# A Minibinder for the Strands and Loops of a Mitochondrial Protease

The surface covered by the binder was a group of β-strands and adjoining loops on mitochondrial inner membrane protease subunit 2 from Steinernema, a mixture of aromatic, aliphatic and basic side chains. The 63-residue binder lay against it with two helices and, between them, a short strand flanked by loops. All structures and effects on binding described here came from prediction, and none was measured.

Target sequence: MPIAIPRLLSLCLKPAKFFGVFFGGVYIGVELRCKEGVLGYHVLTFTGISMQPTLTPIKPRLLGRHVNRCRIRRGDIVCILVPHPAGNGEMKTAIKRVIGLPGEEVWNDRKEAWEPVPEGHVYVLGDNRKVSRDSRRYGAVPIENIKKKIVLQYRPLKLSLKYKESDDSSIVRQKQ

Starting binder sequence: MSKEEKEKILEALLEIAESLGFGNPYEGGYPKAERKLSKKEQEVKAILDQAIQIIIDALDALQ

Predicted complex (target, then binder):
């Protein structure tokens, strides 16, 4: 029933039409939530080469959307807030792939050690492993720092950003 | 409608969304504040978001 999805979202908005007793604040809140949460697509650009070859090397045009943080899955490409390299307490935005989920460990090839993924965290890597600054440097990232899920690239259009999960099965294990 | 025609429509919709400023630009790795949309712009964005979703769903169904 692919036609039903837009109608189901429309049904979520229909109670707002019937609530004549609810004034501006509630009605605006429903519209803002739908703009930002349920149907909201966002066009992004990204500077960096850490997601090569998956993303175009210079300023890829990306489509992102708000993601339910409880539904982050292995292989998702996410836009996240991470510690700034200067180490001054500032945060910066990065685009990385989710490799480790809570309750797992991920092999850090730079430290030659298994690193745990705590509850409420994800472990992220760039697809360009040689150059990426990722969880191997700054550790697992709190899930609340995930801002968007990247759905596709356009210009040029690339609908599938899938990662071959079998390539990374040896670097992820369950925590003992 | 062919897969290629759907892809071109999707690209056009995304170009329109970009040209209308419907997004969160990231320059130099820092997020910029999202601009506030007028009521008319919010209505246009809602239509664009629905069209984008329909085309994405149609492309996924062709797998």

Each variant was made from the baseline, the best design up to that point, and compared with it. The starting binder was the first baseline.

## The helices and connecting loops

Variant 1 made three replacements in the binder's helix 2: Asp49 to Ile, Ile52 to Leu and Ile56 to Met. Predicted binding was reduced, and the variant was dropped. All three original residues had packed against target Tyr41, with Asp49 also reaching Leu39 and Ile56 reaching Leu152. The variant could not be placed reliably on the target. Reshaping so much of the surface around one aromatic ring may have spoiled the fit, but no single replacement could be blamed.

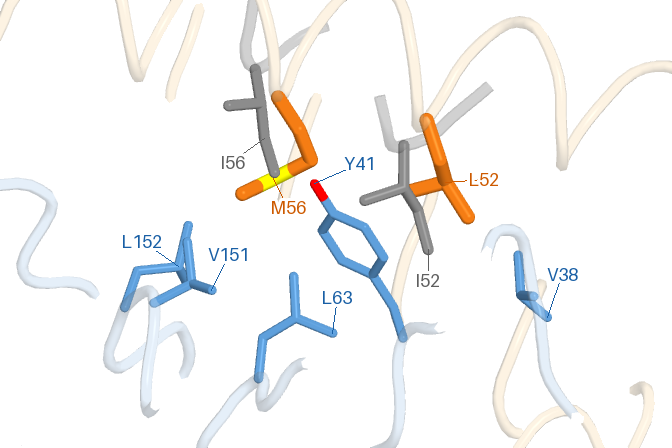
Binder Ile56 to Met and Ile52 to Leu near target Tyr41, Leu63 and Leu152, with old side chains in gray, new ones in orange and target residues in blue. Each close-up shows one of several predicted models, with close polar atoms joined by dashes; only those that persist from model to model count as bonds in the text.

Variant 2 changed binder Glu18 to Arg, Phe22 to Asn and Leu37 to Val. Predicted affinity fell, so the starting design remained the baseline. Glu18, in helix 1, had formed salt bridges with target Arg61 and Arg155 and a hydrogen bond with Tyr154, whereas the two loop residues had made little or no contact. No dependable binding mode emerged, plausibly because a positive charge had been introduced where the target already presented arginines.

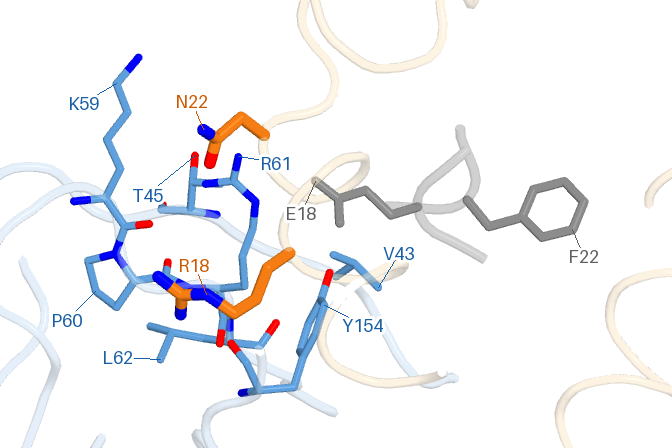
Binder Glu18 to Arg and Phe22 to Asn near target Val43, Arg61 and Tyr154, with the variant overlaid on the earlier design's pose.

## The binder's strand and its neighbours

In variant 3, binder Pro25 to His and Ile56 to Leu were together predicted to stabilize the complex. This design became the baseline. Pro25 had made no lasting contact, but His25 packed against target Thr45. In helix 2, Leu56 retained Tyr41 and gave up Leu152, while binder Glu18 no longer packed on target Val43. Proline generally suits strands poorly and leucine suits helices well, so either replacement could have helped.

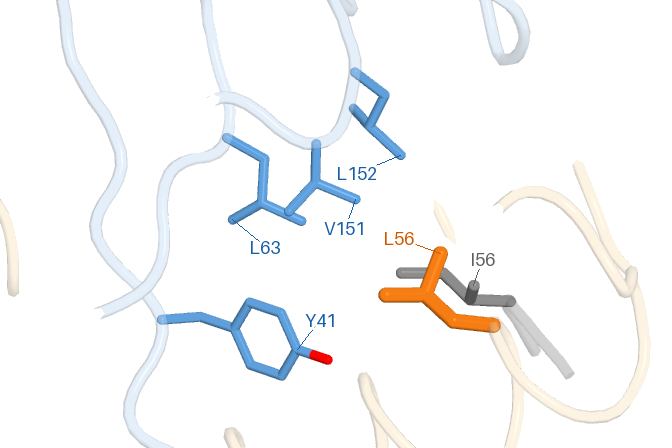
Binder Ile56 to Leu beside target Tyr41, Leu63, Val151 and Leu152.

Variant 4 carried only binder Asn24 to Leu. Predicted binding was essentially unchanged, and the baseline stood. Both residues packed on target Leu44 and made a backbone hydrogen bond with Val43. With leucine, the backbone also bonded to Thr45, but binder Tyr26 lost contact with target Cys79. Because strands pair through main-chain atoms, this position could apparently accept either a polar or a nonpolar side chain.

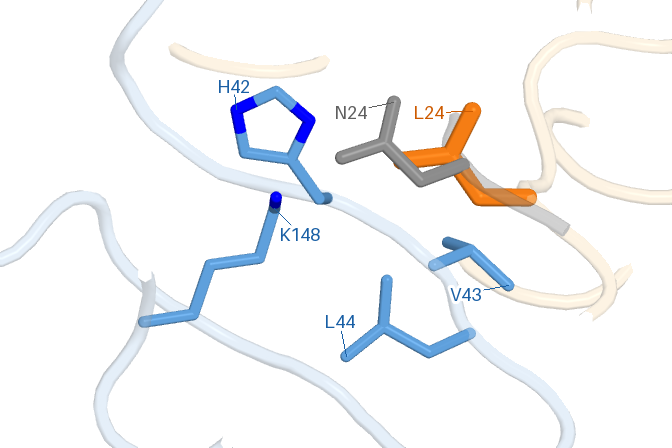
Binder Asn24 to Leu beside target His42, Val43, Leu44 and Lys148.

Variant 5 combined binder Glu5 to Gln with Asn24 to Leu. The pair left predicted affinity about where it had been and was not adopted. Position 5, in helix 1, stayed clear of the target in both forms. Leu24 behaved much as before, with added packing on target His42, and binder Tyr26 again lost Cys79.

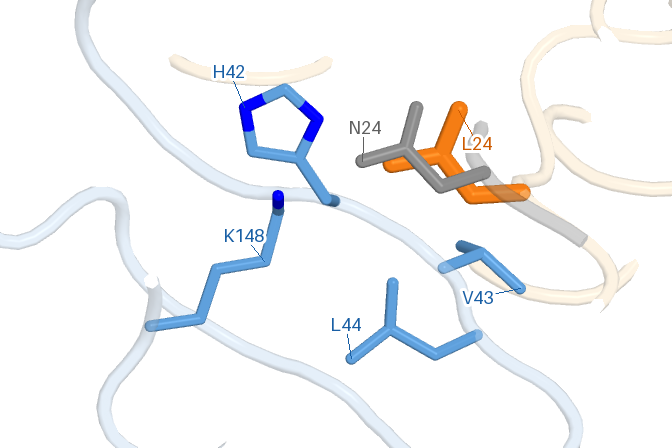
Binder Asn24 to Leu in variant 5, with target His42, Val43, Leu44 and Lys148.

## Helix 1 and the edges of the site

Variant 6 introduced binder Glu11 to Val, Ala17 to Ser and Ile52 to Thr. Predicted binding was improved, and all three were carried forward. Val11 packed on target Leu157 as Glu11 had, offering a wholly nonpolar partner to a nonpolar residue. Ser17 rested against Val43, which alanine had only grazed. In helix 2, Thr52 gave up the packing on Tyr41 and merely brushed Leu63.

Elsewhere, binder Leu14, Glu15 and Pro31 gained packing on target Val43, Tyr154 and Leu81, respectively, although binder Asn24 lost Leu44. The pattern suggested a closer seating of helix 1, without showing which replacement caused it.

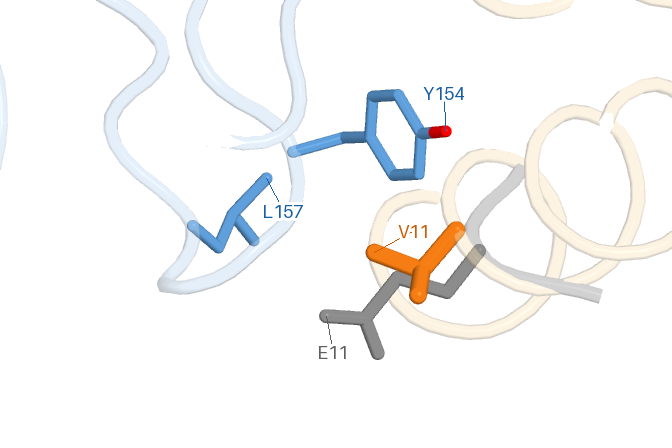
Binder Glu11 to Val beside target Tyr154 and Leu157.

With binder Leu10 to Val, Glu18 to Asn and Gln53 to Asp, variant 7 showed a steep fall in predicted affinity and was discarded. Its position on the target was uncertain. Leu10 had been marginal to the interface, but Glu18 had engaged target Arg61, Arg155 and Tyr154, and Gln53 had packed on Leu39 and hydrogen bonded to Tyr41. Asparagine cannot form salt bridges, and aspartate is shorter than glutamine, so both helices may have lost a polar anchor.

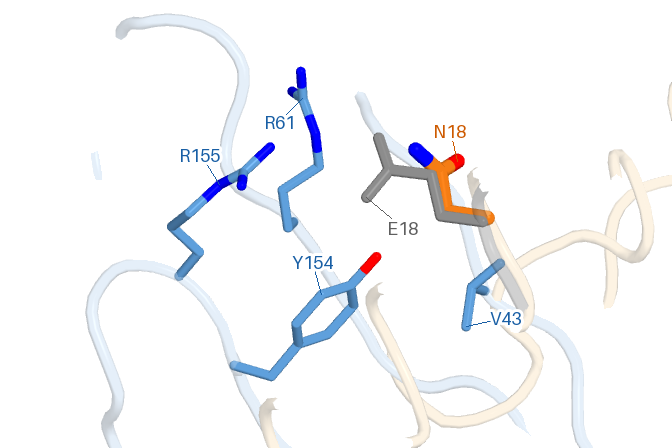
Binder Glu18 to Asn among target Val43, Arg61, Tyr154 and Arg155, with the variant overlaid on the earlier design's pose.

Variant 8 joined binder Asn24 to Leu with Pro31 to Glu and Gln50 to Met. Predicted affinity rose, making this the next baseline. Leu24 preserved the backbone bonds to target Val43 and Thr45 and added packing on His42. In the loop, Glu31 gave up proline's contact with Leu81 and only skimmed Lys148. Met50, in helix 2, packed on target Val30, whereas glutamine had just grazed Leu39.

Binder His25 also gained a hydrogen bond to target Thr45, Ala46 met Cys34 and Glu18 packed on Arg61, while binder Glu34 lost its salt bridge to Lys148. Since Leu24 had been neutral earlier, the benefit probably involved the other replacements or the combination.

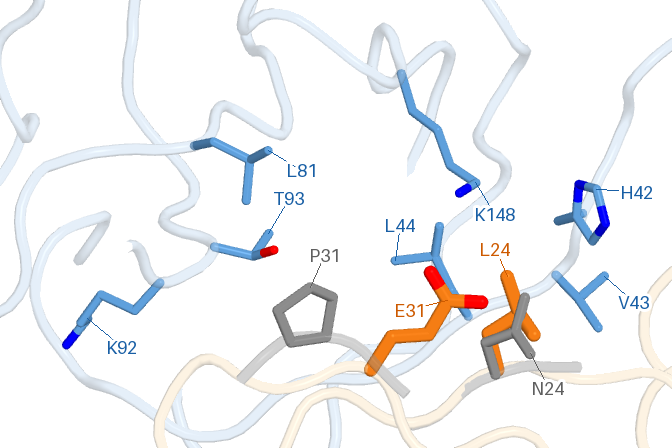
Binder Asn24 to Leu and Pro31 to Glu near target His42, Val43, Leu81 and Lys148.

The replacements in variant 9, binder Glu7 to Leu and Asp49 to Glu, were predicted to destabilize the complex greatly. Neither entered the baseline. Glu7 had lain against target Leu157 and Leu159, but Leu7 scarcely reached Leu159, and nearby binder Val11 lost Leu157 too. Glu49 did pack on Leu39 and Tyr41, which aspartate had only brushed. In the binder's strand, His25 lost its hydrogen bond to target Thr45, and Tyr26 its backbone bond to Thr47. The loosening of helix 1 suggested that a more hydrophobic residue need not fit better, even beside leucines.

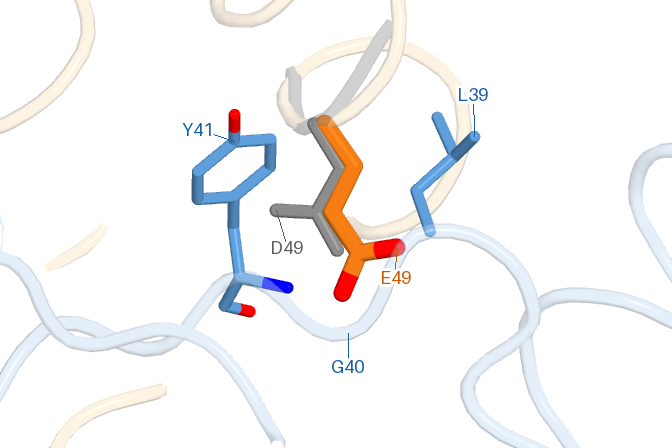
Binder Asp49 to Glu near target Leu39, Gly40 and Tyr41, with the old binder overlaid on the new pose.

## The paired strands and flanking helices

Variant 10 changed binder Leu24 to Phe and Tyr26 to Glu. It had lower predicted affinity and was set aside. Tyr26 had paired with the backbone of target Thr45 and Thr47, packed on Phe46 and Thr93, and hydrogen bonded to Lys148. Glu26 kept only a faint contact with Thr45, and Phe24 kept only the backbone bond to Val43. The binder shifted, gaining packing on target Leu159 but losing other contacts, including the backbone bond from its Gly29 to target Thr93. The tyrosine ring may have helped hold the strands together, although the phenylalanine could also have disturbed them.

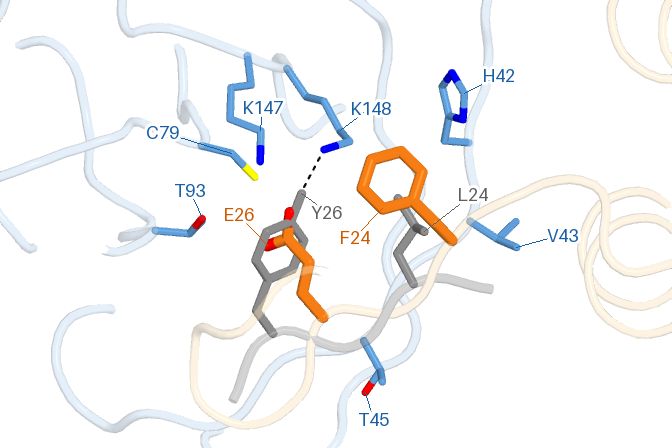
Binder Leu24 to Phe and Tyr26 to Glu near target His42, Val43, Thr45, Thr93 and Lys148.

Binder Lys8 to Arg, the sole replacement in variant 11, reduced predicted binding and was not retained. Neither side chain at this helix 1 position made steady contact with the target. The distant binder Tyr26 lost its backbone bond to target Thr47, but the contacts did not reveal why.

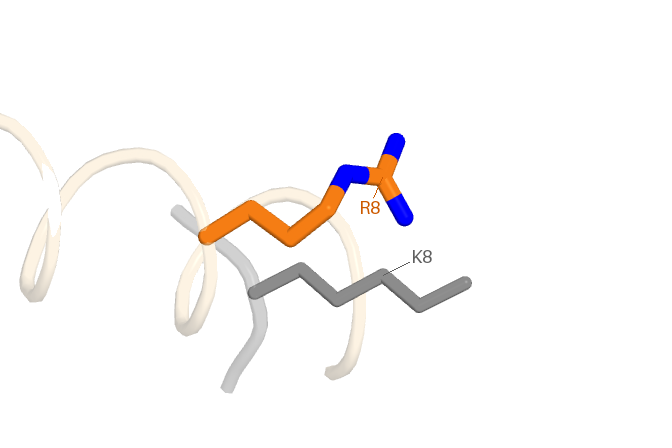
Binder Lys8 to Arg, with no target residue near enough to be drawn.

Variant 12 comprised binder Leu24 to Ile, Lys45 to Val and Gln53 to Ile. Predicted binding was sharply reduced, and the baseline was kept. Ile24 reproduced leucine's contacts. In helix 2, however, Val45 lost lysine's hydrogen bond to the backbone of target Tyr41, and Ile53 packed on Tyr41 without glutamine's hydrogen bonds to that residue and Arg65. Binder His25 also lost its bond to target Thr45. New contacts from the binder's terminal Gln63 to target Arg65 and Val151 did not compensate. The Tyr41 region appeared to need polar partners as well as packing.

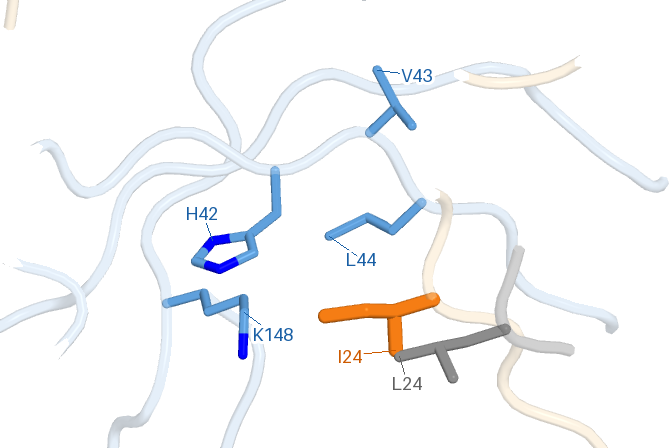
Binder Leu24 to Ile beside target His42, Val43, Leu44 and Lys148.

Variant 13 made the binder replacements Glu15 to Gln, Glu18 to Leu and Leu56 to Gly. They were predicted to destabilize the complex severely and were rejected. The glutamates had formed salt bridges with target Arg155 and Arg61, respectively, and Leu56 had packed on Tyr41. No credible docked arrangement remained. Neutralizing both acids probably removed the attraction to the arginines, while glycine removed a packing side chain and may have weakened helix 2.

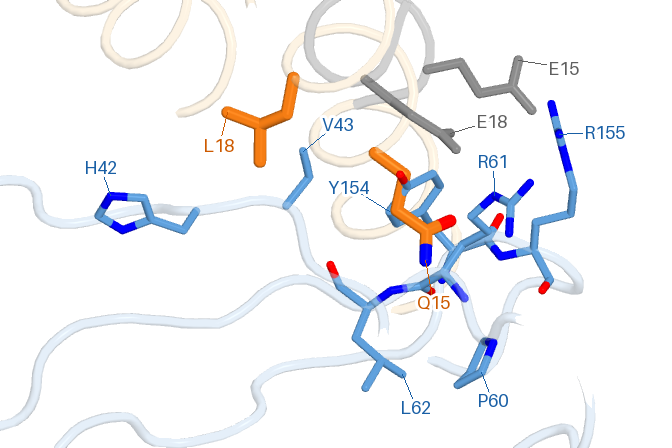
Binder Glu15 to Gln and Glu18 to Leu near target Arg61, Tyr154 and Arg155, with the variant overlaid on the earlier design's pose.

## The periphery and the helical faces

Variant 14, binder Lys6 to Leu alone, raised predicted affinity and became the baseline. Position 6, in helix 1, had no steady target contact before or after, but binder Leu59, in helix 2, gained packing on target Leu159. The leucine may have adjusted how the binder's helices sat together, though the contacts gave no direct explanation.

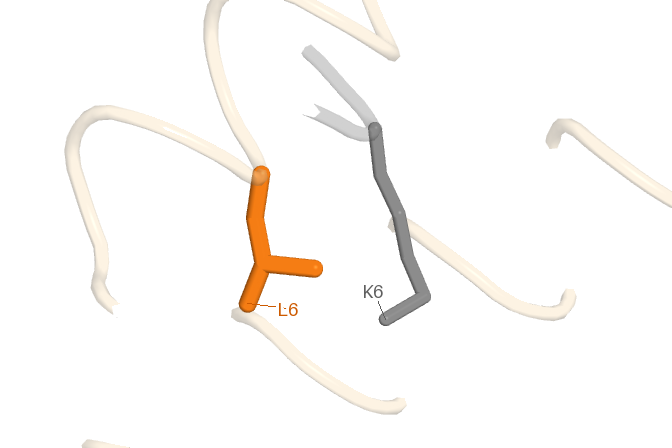
Binder Lys6 to Leu, with no target residue within drawing range.

In variant 15, binder Ala33 to Pro weakened predicted binding, so alanine stayed. Neither residue at this loop position engaged the target, yet binder Glu18 lost its packing on target Arg61. Proline restricts the backbone and might have acted indirectly, but the cause was unclear.

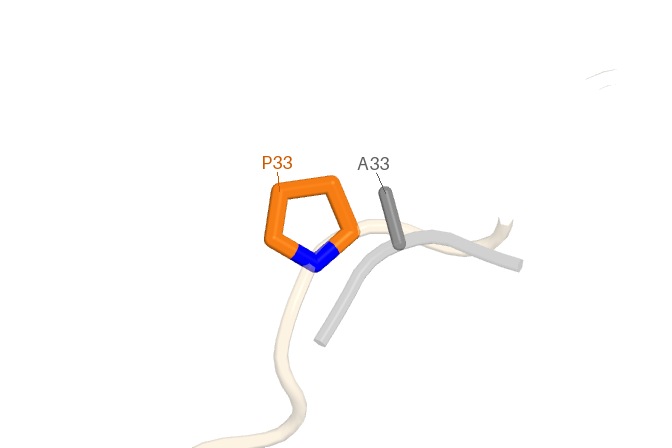
Binder Ala33 to Pro, with no target residue close enough to show.

Variant 16 carried binder Asp49 to Glu by itself. The replacement was predicted to stabilize the complex and joined the baseline. Aspartate had packed only on target Tyr41. Glutamate, longer by one methylene group, lay along the loop from Gly37 to Tyr41 and hydrogen bonded to the backbone of Val38, Leu39, Gly40 and Tyr41. Its added reach evidently let the carboxylate meet the loop's amide groups. Binder Ala46 and Gln53 also gained packing on target Val38 and Leu39, respectively.

This result pointed to Glu7 to Leu as the likelier liability in variant 9. The baselines differed at position 6, however, and Glu49 had not made these hydrogen bonds there.

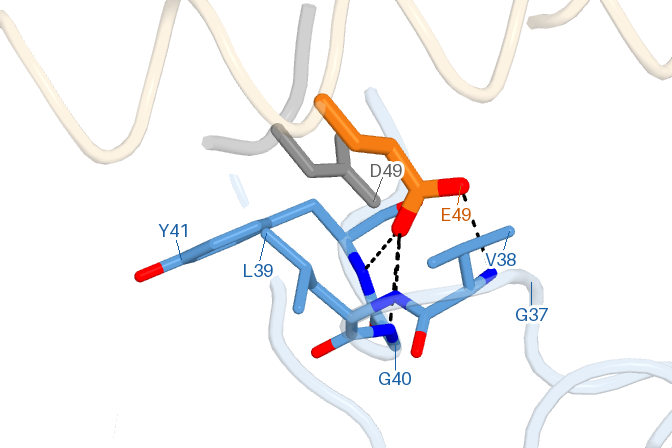
Binder Asp49 to Glu beside target Gly37, Val38, Leu39, Gly40 and Tyr41.

Variant 17 changed binder Leu14 to Lys and Glu18 to Arg. Predicted affinity fell drastically, leaving the baseline in place. Leu14 had nestled among target Val43, Leu63 and Tyr154, and Glu18 had paired with Arg61 and Arg155. The variant found no well-defined placement, consistent with putting one positive charge into a hydrophobic patch and another beside arginines.

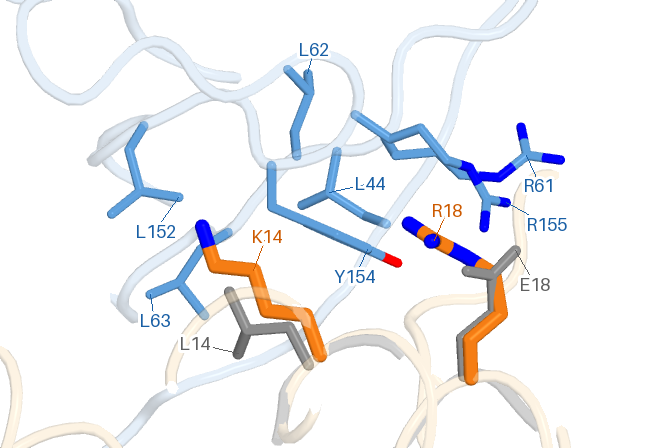
Binder Leu14 to Lys and Glu18 to Arg near target Arg61, Leu63, Tyr154 and Arg155, with the variant overlaid on the earlier design's pose.

## The whole interface

Variant 16 was the best design overall, with a confidently modelled interface and predicted binding much improved over the start. It had accumulated Leu6, Val11, Ser17, Leu24, His25, Glu31, Glu49, Met50, Thr52 and Leu56.

Final binder sequence: MSKEELEKILVALLEISESLGFGLHYEGGYEKAERKLSKKEQEVKAILEMATQIILDALDALQ

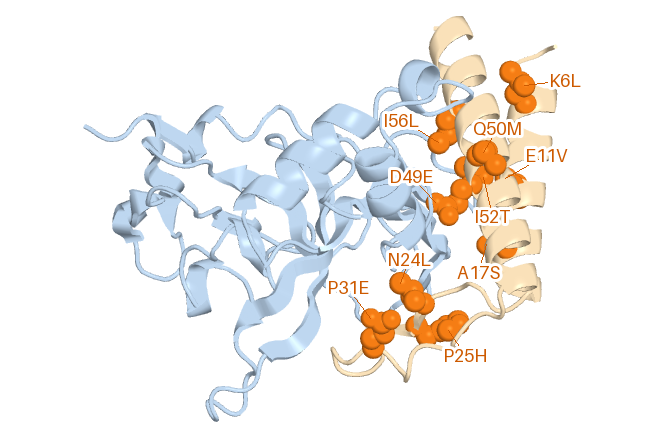
The final complex, with the target in pale blue, the binder in pale orange and the side chains that differ from the start as orange spheres.

## What the target wants from a binder

Along helix 1, the predictions favored nonpolar packing beside acidic side chains. Binder Leu14 covered target Val43, Leu63 and Tyr154, Glu7 and Val11 lay against Leu157, and Glu15 and Glu18 complemented the Arg61 and Arg155 patch. Every variant lacking Glu18 lost a reliable pose, although each carried other replacements as well.

In the middle, the predictions favored a strand paired with target Val43, Thr45 and Thr47. Binder position 24 accepted asparagine or leucine, and the aromatic Tyr26 packed on target Phe46 and Thr93. On helix 2, they favored long polar side chains around target Tyr41: Lys45, Gln53 and, with the most direct support, Glu49, whose carboxylate reached the loop backbone. Binder Leu56 and Leu59 added nonpolar packing on target Tyr41 and Leu159.

The predictions argued against positive charge at binder positions 14 and 18, removal of the acids at 7, 15, 18 and 49, loss of the ring at 26, and purely hydrophobic residues at 45 and 53, with the caution that these lessons came from combined replacements. Positions outside the interface were not free to vary either, since Leu6 was favored while Arg8 and Pro33 were not.